User: The target is the SCP2 domain-containing protein from Candidatus Hakubella thermalkaliphila.

Target sequence: MTYAYGTAEWEKAYLEMVEKRLATVARPYILGSPEWVATYEKMIQESQEYKEAAKGWEGTVVIHIMANPALGLPEDSYLLLDLWHGECRSVRLVPREVGVKADYILSGELERWEAVTSGALNVTKAMMQGKIKLKGSLAKIVRYVKASTLLTEIATHIETRHLSQLSDEEREQYRKELNELKAEFGF

Starting nanobody, numbered sequentially along the chain: QVQLVETGGGLVQAGGSLRLSCAASGSTFSFYTMGWFRQAPGKEREFVATIGSILGSTYYADSVKGRFTISRDNGKNMVYLQMHSLKPEDTAIYYCAASLGYARDREELYDYWGQGTQVTVSS

Backbone model:
């Protein structure tokens, strides 16, 4: 890895990479891409409804998207939501060794997360049905179901392109881009 | 990166109106959180207003609520501060600021700043 997670250099390089991609990548954004994650972060941070619903929340949340090489996701992806007392301090793509240490980890296949972002699957219900696996307290997630619902609703409003919608050529190009990002950032 | 240039400052009588403009350069303007700050002579710079990039959520300092309106036009790379019912205490240099990250009213989180435009409100 060119940059070590948790350093000022990693953070600066990450934000520069996001800015560069936002300048060159057209909407709709691929689910879980750096530009998608940056949009998600901004929308959570701008949501007064989320801030109010989550005012008592303590703990980091990871969205764990399981690898699907055939669809262009060669390795597991970890989106770390740094949430505290109604604030979203950041959302980042992070290395596996960082993502597995989050206070709450929601794990699912890529197709499950595509269903969530299309509005076809409710995350809280999916956790209760075992369609999305939870590490962490289910009781606390249920207690904050309004906040969880708002996070899902925000995701459905992002102009999103799913990996399942890409041509084979587009998937191969994106896979190369993800491999380059892993070499630089570890994720 | 973004470069910011403020215009529209000037001398206005109390009770009057003025519209400040902030022209931004750069290909990612539509993703920046934008803010206005001001600094009166001998005082610390203070927050005035902010506008989000995606939802366009706005937030105002209590001293300007109901009198000032922040807006943006992403197609023209412009941010505006429409000021009404101006008071002598609104006299200050007004600065446009931008942040790619979370910033709201926290001055230290804005990465890019214009050179400012003077607003003088006479009584």
């Amino acid at each position: 890895m060119t940059y070590a997670y948790g350093t000022a250099e990693w953070e600066k390089a990450y934000l520069e990479m996001v800015e560069k991609r936002l300048a060159t990548v057209a909407r709709p954004y691929i689910l879980g891409s750096p530009e998608w994650v940056a949009t998600y972060e901004k929308m959570i941070q701008e949501s007064q409804e989320y801030k109010e619903a989550a005012k008592g929340w303590e703990g980091t949340v990871v969205i764990h998207i399981m690898a699907n090489p055939a669809l262009g996701l060669p390795e597991d992806s970890y989106l770390l939501l740094d949430l505290w007392h109604g604030e979203c301090r950041s959302v980042r793509l992070v290395p596996r060794e960082v993502g597995v240490k989050a206070d709450y980890i929601l794990s699912g296949e890529l197709e499950r997360w595509e269903a969530v972002t299309s509005g076809a699957l409710n995350v809280t219900k999916a956790m209760m049905q075992g369609k999305i696996k939870l590490k962490g307290s289910l009781a606390k997630i249920v207690r904050y179901v309004k906040a969880s619902t708002l996070l899902t609703e925000i995701a459905t409003h992002i102009e999103t392109r799913h990996l399942s919608q890409l041509s084979d050529e587009e998937r191969e190009q994106y896979r190369k881009e993800l491999n380059e990002l892993k070499a630089e950032f570890g994720f | 990166q973004v470069q910011l240039v403020e215009t529209g400052g000037g001398l206005v009588q109390a009770g009057g109106s003025l519209r400040l403009s902030c022209a931004a350069s750069g290909s990612t303007f539509s993703f920046y959180t934008m803010g206005w700050f001001r600094q009166a002579p001998g005082k610390e710079r203070e927050f005035v207003a902010t506008i989000g990039s995606i939802l366009g959520s706005t937030y105002y300092a209590d001293s300007v609520k109901g009198r000032f309106t922040i807006s943006r036009d992403n197609g023209k790379n412009m941010v505006y501060l429409q000021m009404h019912s101006l008071k002598p205490e609104d006299t200050a240099i007004y600065y446009c600021a931008a942040s790619l990250g979370y910033a709201r009213d926290r001055e230290e989180l804005y990465d890019y700043w214009g050179q400012g435009t003077q607003v003088t409100v006479s009584s």

All structures and changes in binding here come from prediction, not measurement.

What does L55K do in the binder's CDR2?

Model: L55K is predicted to be damaging. L55 rests against target M43 and E46, and its backbone hydrogen-bonds to E46. With lysine, no reliable complex emerges. A positive charge beside E46 looks attractive, but the nonpolar packing probably matters more.

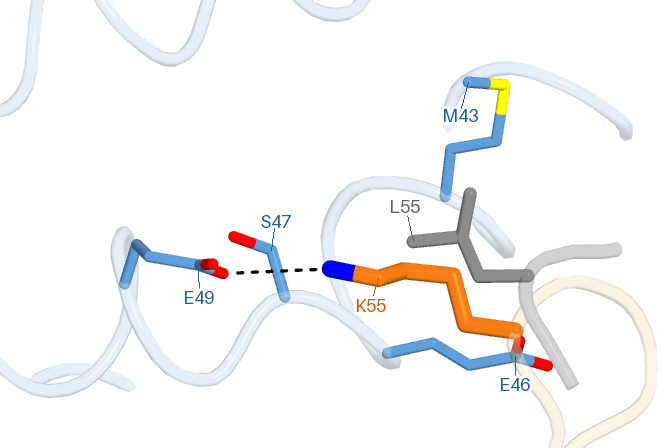
L55K near target M43, E46, S47 and E49, with the old side chain gray, the new one orange and target residues blue. Dashes in these pictures mark polar contacts in a single prediction; the discussion ignores those that don't recur across predictions.

User: What about S57H, in the same loop?

Model: This mutant is expected to be a weaker binder than the starting design. S57 lies against target E46 and hydrogen-bonds to its backbone. Histidine leaves the binding arrangement uncertain, perhaps because its ring cannot replace a small hydroxyl.

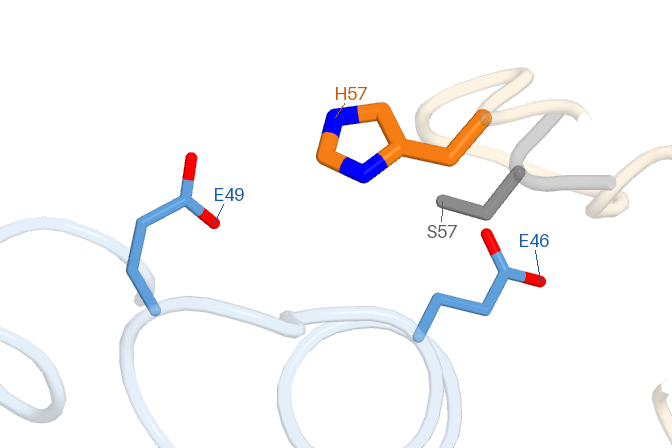
S57H beside target E46 and E49.

User: And S57H together with Y112K in CDR3?

Model: The calculation disfavors the pair, so the starting design stays. Binder Y112 only grazes target E19, and the mutant has no dependable placement. Since S57H is already unfavorable alone, the lysine's own effect is unclear.

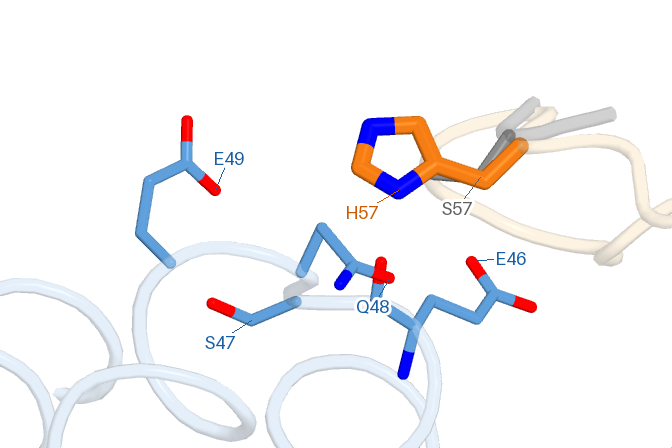
S57H with target E46, S47, Q48 and E49.

User: How does S57T fare with G101K in CDR3?

Model: This mutant is predicted to bind much more tightly and becomes the best design so far. Threonine retains serine's hydrogen bond and packing at target E46. G101 hardly reaches target K42, whereas K101 hydrogen-bonds to it through the backbone. Binder Y102 trades a hydrogen bond to target E87 for packing on E46, and binder Y112 gains a hydrogen bond to E19. Neither edit appears alone, so the credit cannot be divided.

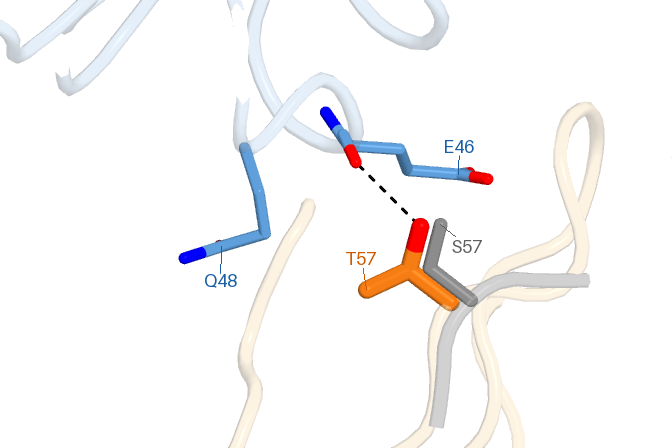
S57T next to target E46 and Q48.

User: With both edits carried forward, what does Y102R do in CDR3?

Model: It is predicted to be very harmful. Y102 lies against Q45 and E46 on a target helix, and arginine gives no convincing complex. A flat ring seems to suit this surface better than a flexible, charged chain.

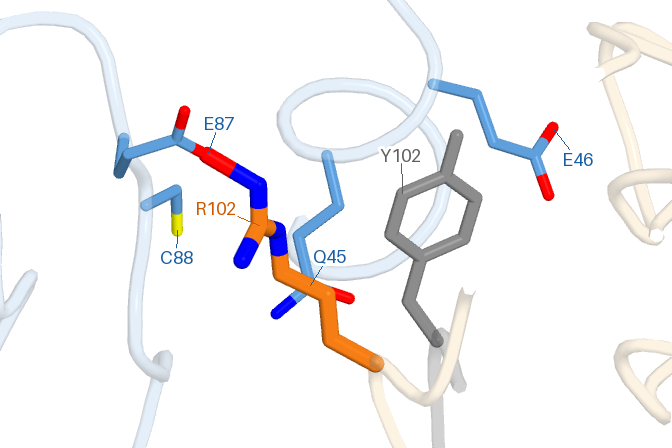
Y102R among target Q45, E46, E87 and C88.

User: Suppose Y32R in CDR1 is combined with Y102Q?

Model: The mutant is expected to be a far weaker binder. Binder Y32 hydrogen-bonds to target E19, while Y102 covers Q45 and E46. With both tyrosines gone, the model cannot place the nanobody reliably, and either edit could be responsible.

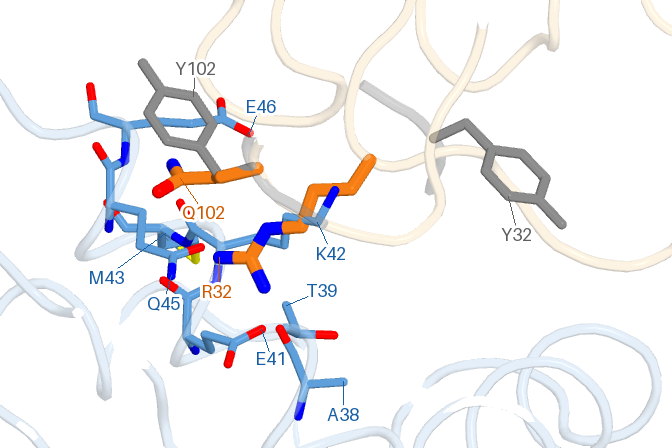
Y32R and Y102Q, overlaid on the earlier design's pose, with target residues including K42, Q45 and E46.

User: What about Y32V alone?

Model: The calculation strongly disfavors it. Valine has neither the reach nor the hydroxyl for tyrosine's hydrogen bond to target E19, which may explain why no trustworthy complex results.

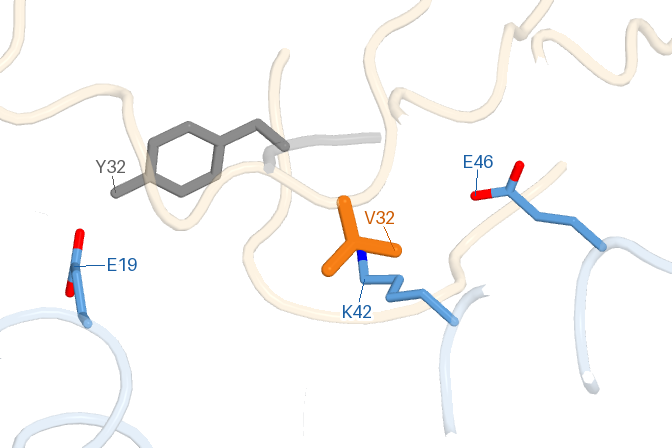
Y32V, overlaid on the earlier design's pose, with target E19, K42 and E46.

User: And Y32I?

Model: This mutant is predicted to bind far more weakly too, again without a clear placement. Isoleucine adds a carbon over valine but still cannot hydrogen-bond to target E19. Tyrosine's hydroxyl, its ring or both appear to matter.

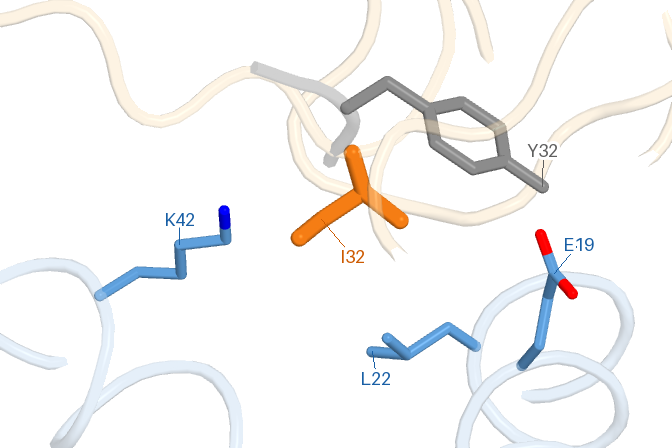
Y32I near target E19, L22 and K42.

User: What happens with S99T in CDR3?

Model: It is predicted to be tolerated, with about the same outcome, and is not carried forward. Both side chains only brush target K42. Other contacts shift in both directions: binder K101 gains packing on target L15, for example, while binder F31 loses its backbone hydrogen bond to K42.

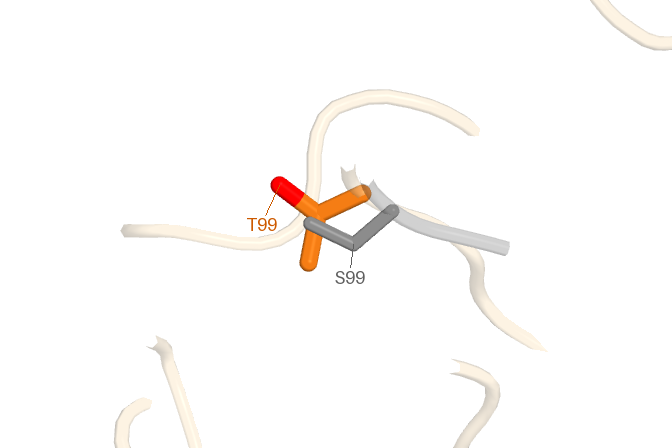
S99T, with no target residue close enough to draw.

User: How about F31D in CDR1?

Model: F31D is predicted to be severely damaging. F31 nestles among target L22, A38, T39 and K42, and with aspartate no credible complex remains. Although K42 is positive, a short acid probably cannot replace a broad ring on this largely nonpolar patch.

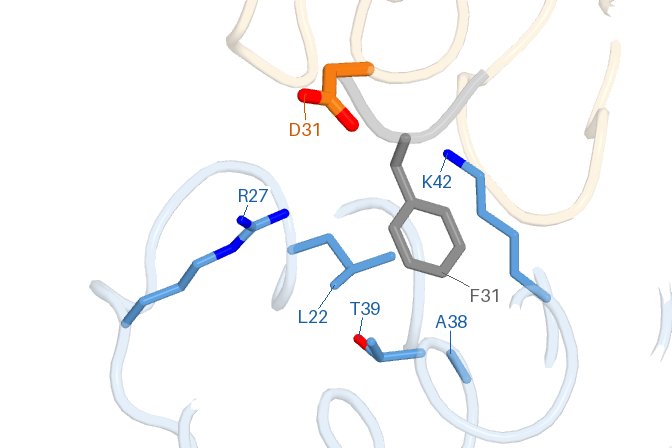
F31D with target L22, R27, A38, T39 and K42.

User: What does G52L do in CDR2?

Model: It is expected to make a much weaker binder. Glycine scarcely meets target E46, whereas leucine packs against it, as binder I54 now does. However, binder F31 loses its packing on A38 and K42, and binder T33 loses its hydrogen bond to K42. The added bulk seems to displace CDR1.

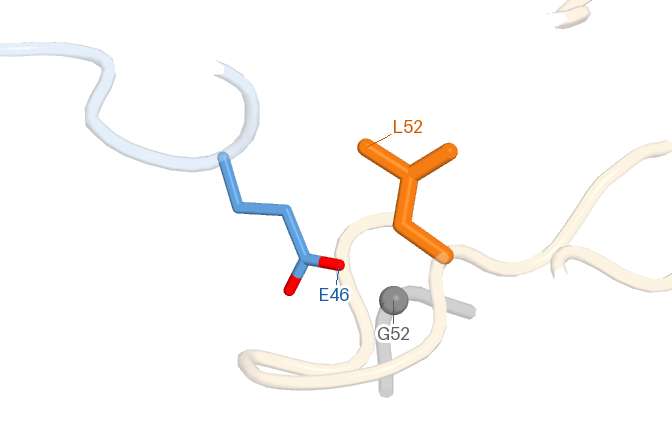
G52L beside target E46.

User: And I54F, also in CDR2?

Model: The calculation favors I54F, making this the best design so far. Isoleucine packs on target K42 and M43. Phenylalanine keeps both contacts and the backbone hydrogen bond to E46, and also reaches T39. The broader nonpolar surface may outweigh the loss of binder G56's backbone hydrogen bond to E46.

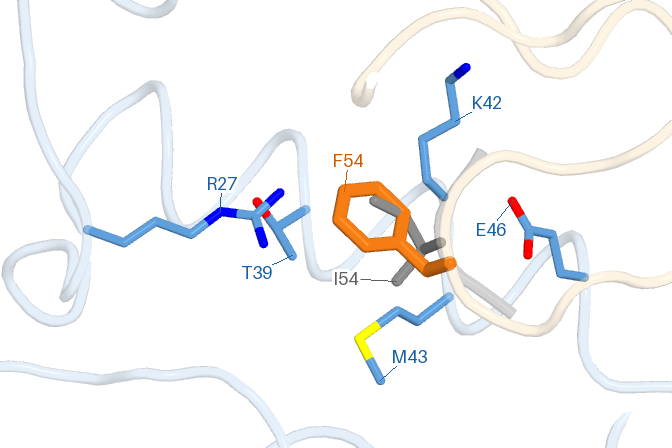
I54F among target R27, T39, K42, M43 and E46.

User: From that design, what does F54L do?

Model: The mutant is predicted to bind more weakly, so F54 stays. Leucine touches the same target residues, T39, K42 and M43, and binder G56 regains its bond to E46. Binder K101 forms a salt bridge with target E11 but also approaches the positive R92. These contacts do not clearly explain the decline, though a ring may fill the site better.

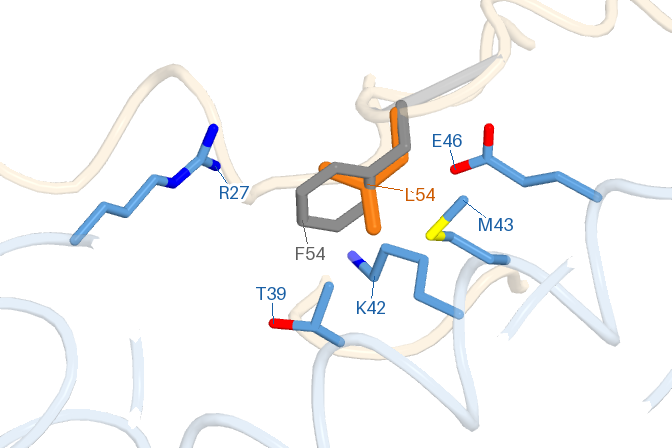
F54L with target R27, T39, K42, M43 and E46.

User: What about S99G in CDR3?

Model: S99G is predicted to be advantageous and joins the best design so far. Serine has little contact with target K42, but glycine makes a backbone hydrogen bond to it. Binder L100 and Y112 also gain packing on target E19. Removing the side chain plausibly lets the loop settle closer, which threonine would not.

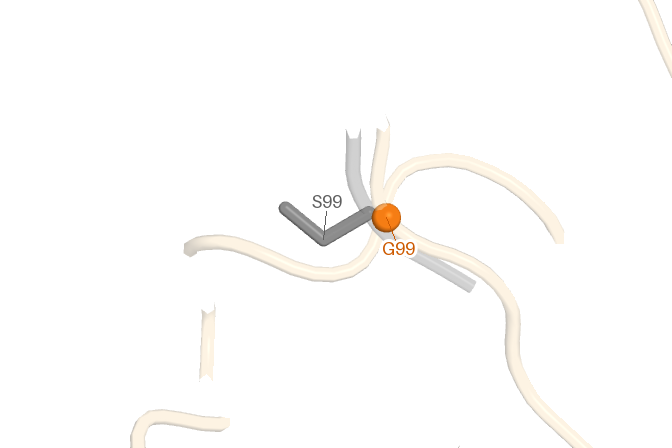
S99G, with no target residue near enough to show.

User: How do G52K and S53K fare together in CDR2?

Model: They are predicted to be highly harmful. G52 sits at the edge of target E46, while S53 hydrogen-bonds to K42 and, through its backbone, to E46. The mutant has no reliable placement. Crowding or repulsion from K42 could be the cause, but the two edits cannot be separated.

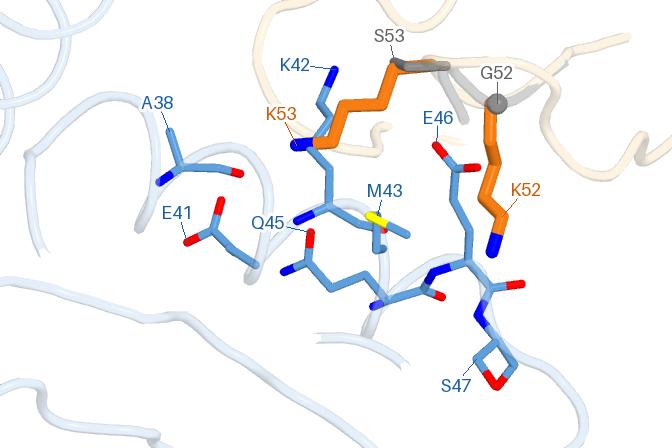
G52K and S53K, overlaid on the earlier design's pose, with target residues including K42, Q45 and E46.

User: And Y102F in CDR3?

Model: It is expected to be a weaker binder and is not kept. Phenylalanine still covers target Q45 and E46. Binder K101 gains a salt bridge with target E11, while binder L100 loses its packing on E19. The hydroxyl seems useful, although no lost hydrogen bond accounts for that.

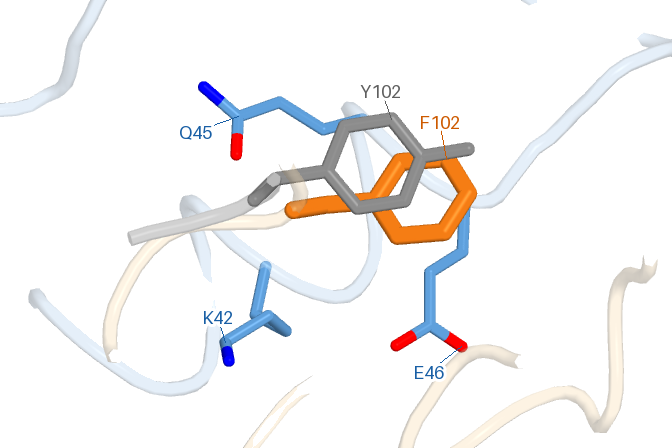
Y102F near target K42, Q45 and E46.

User: Which design is best overall?

Model: The one carrying I54F, S57T, S99G and G101K. It is predicted to bind much more tightly than the starting nanobody, with a confidently modelled interface.

Its sequence is: QVQLVETGGGLVQAGGSLRLSCAASGSTFSFYTMGWFRQAPGKEREFVATIGSFLGTTYYADSVKGRFTISRDNGKNMVYLQMHSLKPEDTAIYYCAAGLKYARDREELYDYWGQGTQVTVSS

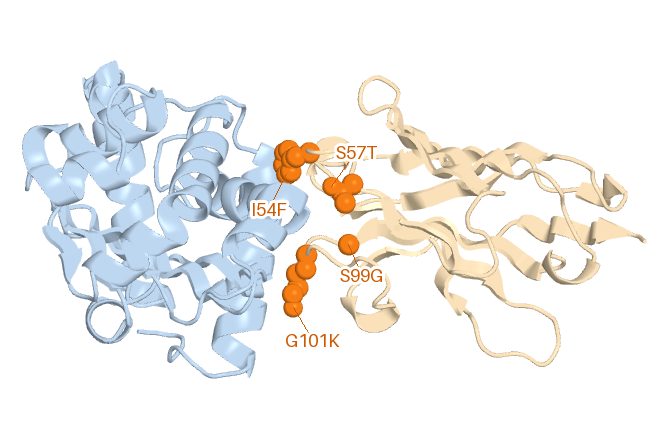
The final complex, with the target pale blue, the binder pale orange and the side chains that differ from the start as orange spheres.

User: What does this target want from a binder?

Model: The predictions favor a binder that covers the target's helices around E19, K42 and E46 with rings and hydrogen bonds, many made by the backbone. They favor phenylalanine at binder position 31, against target L22, A38, T39 and K42, and at 54, against T39, K42 and M43. Tyrosine is preferred at 32, for target E19, and at 102, over Q45 and E46.

Near target E46, the predictions favor leucine at binder position 55 and a small hydroxyl side chain at 57, with T57 and K101 supported as a pair. Glycine does best at 52 and 99, and S53 is worth keeping for its bond to target K42.

They disfavor bulk at 52, histidine at 57, aliphatic replacements at 32, and charged replacements at 31, 55 or 102, even where an opposite charge lies nearby on the target.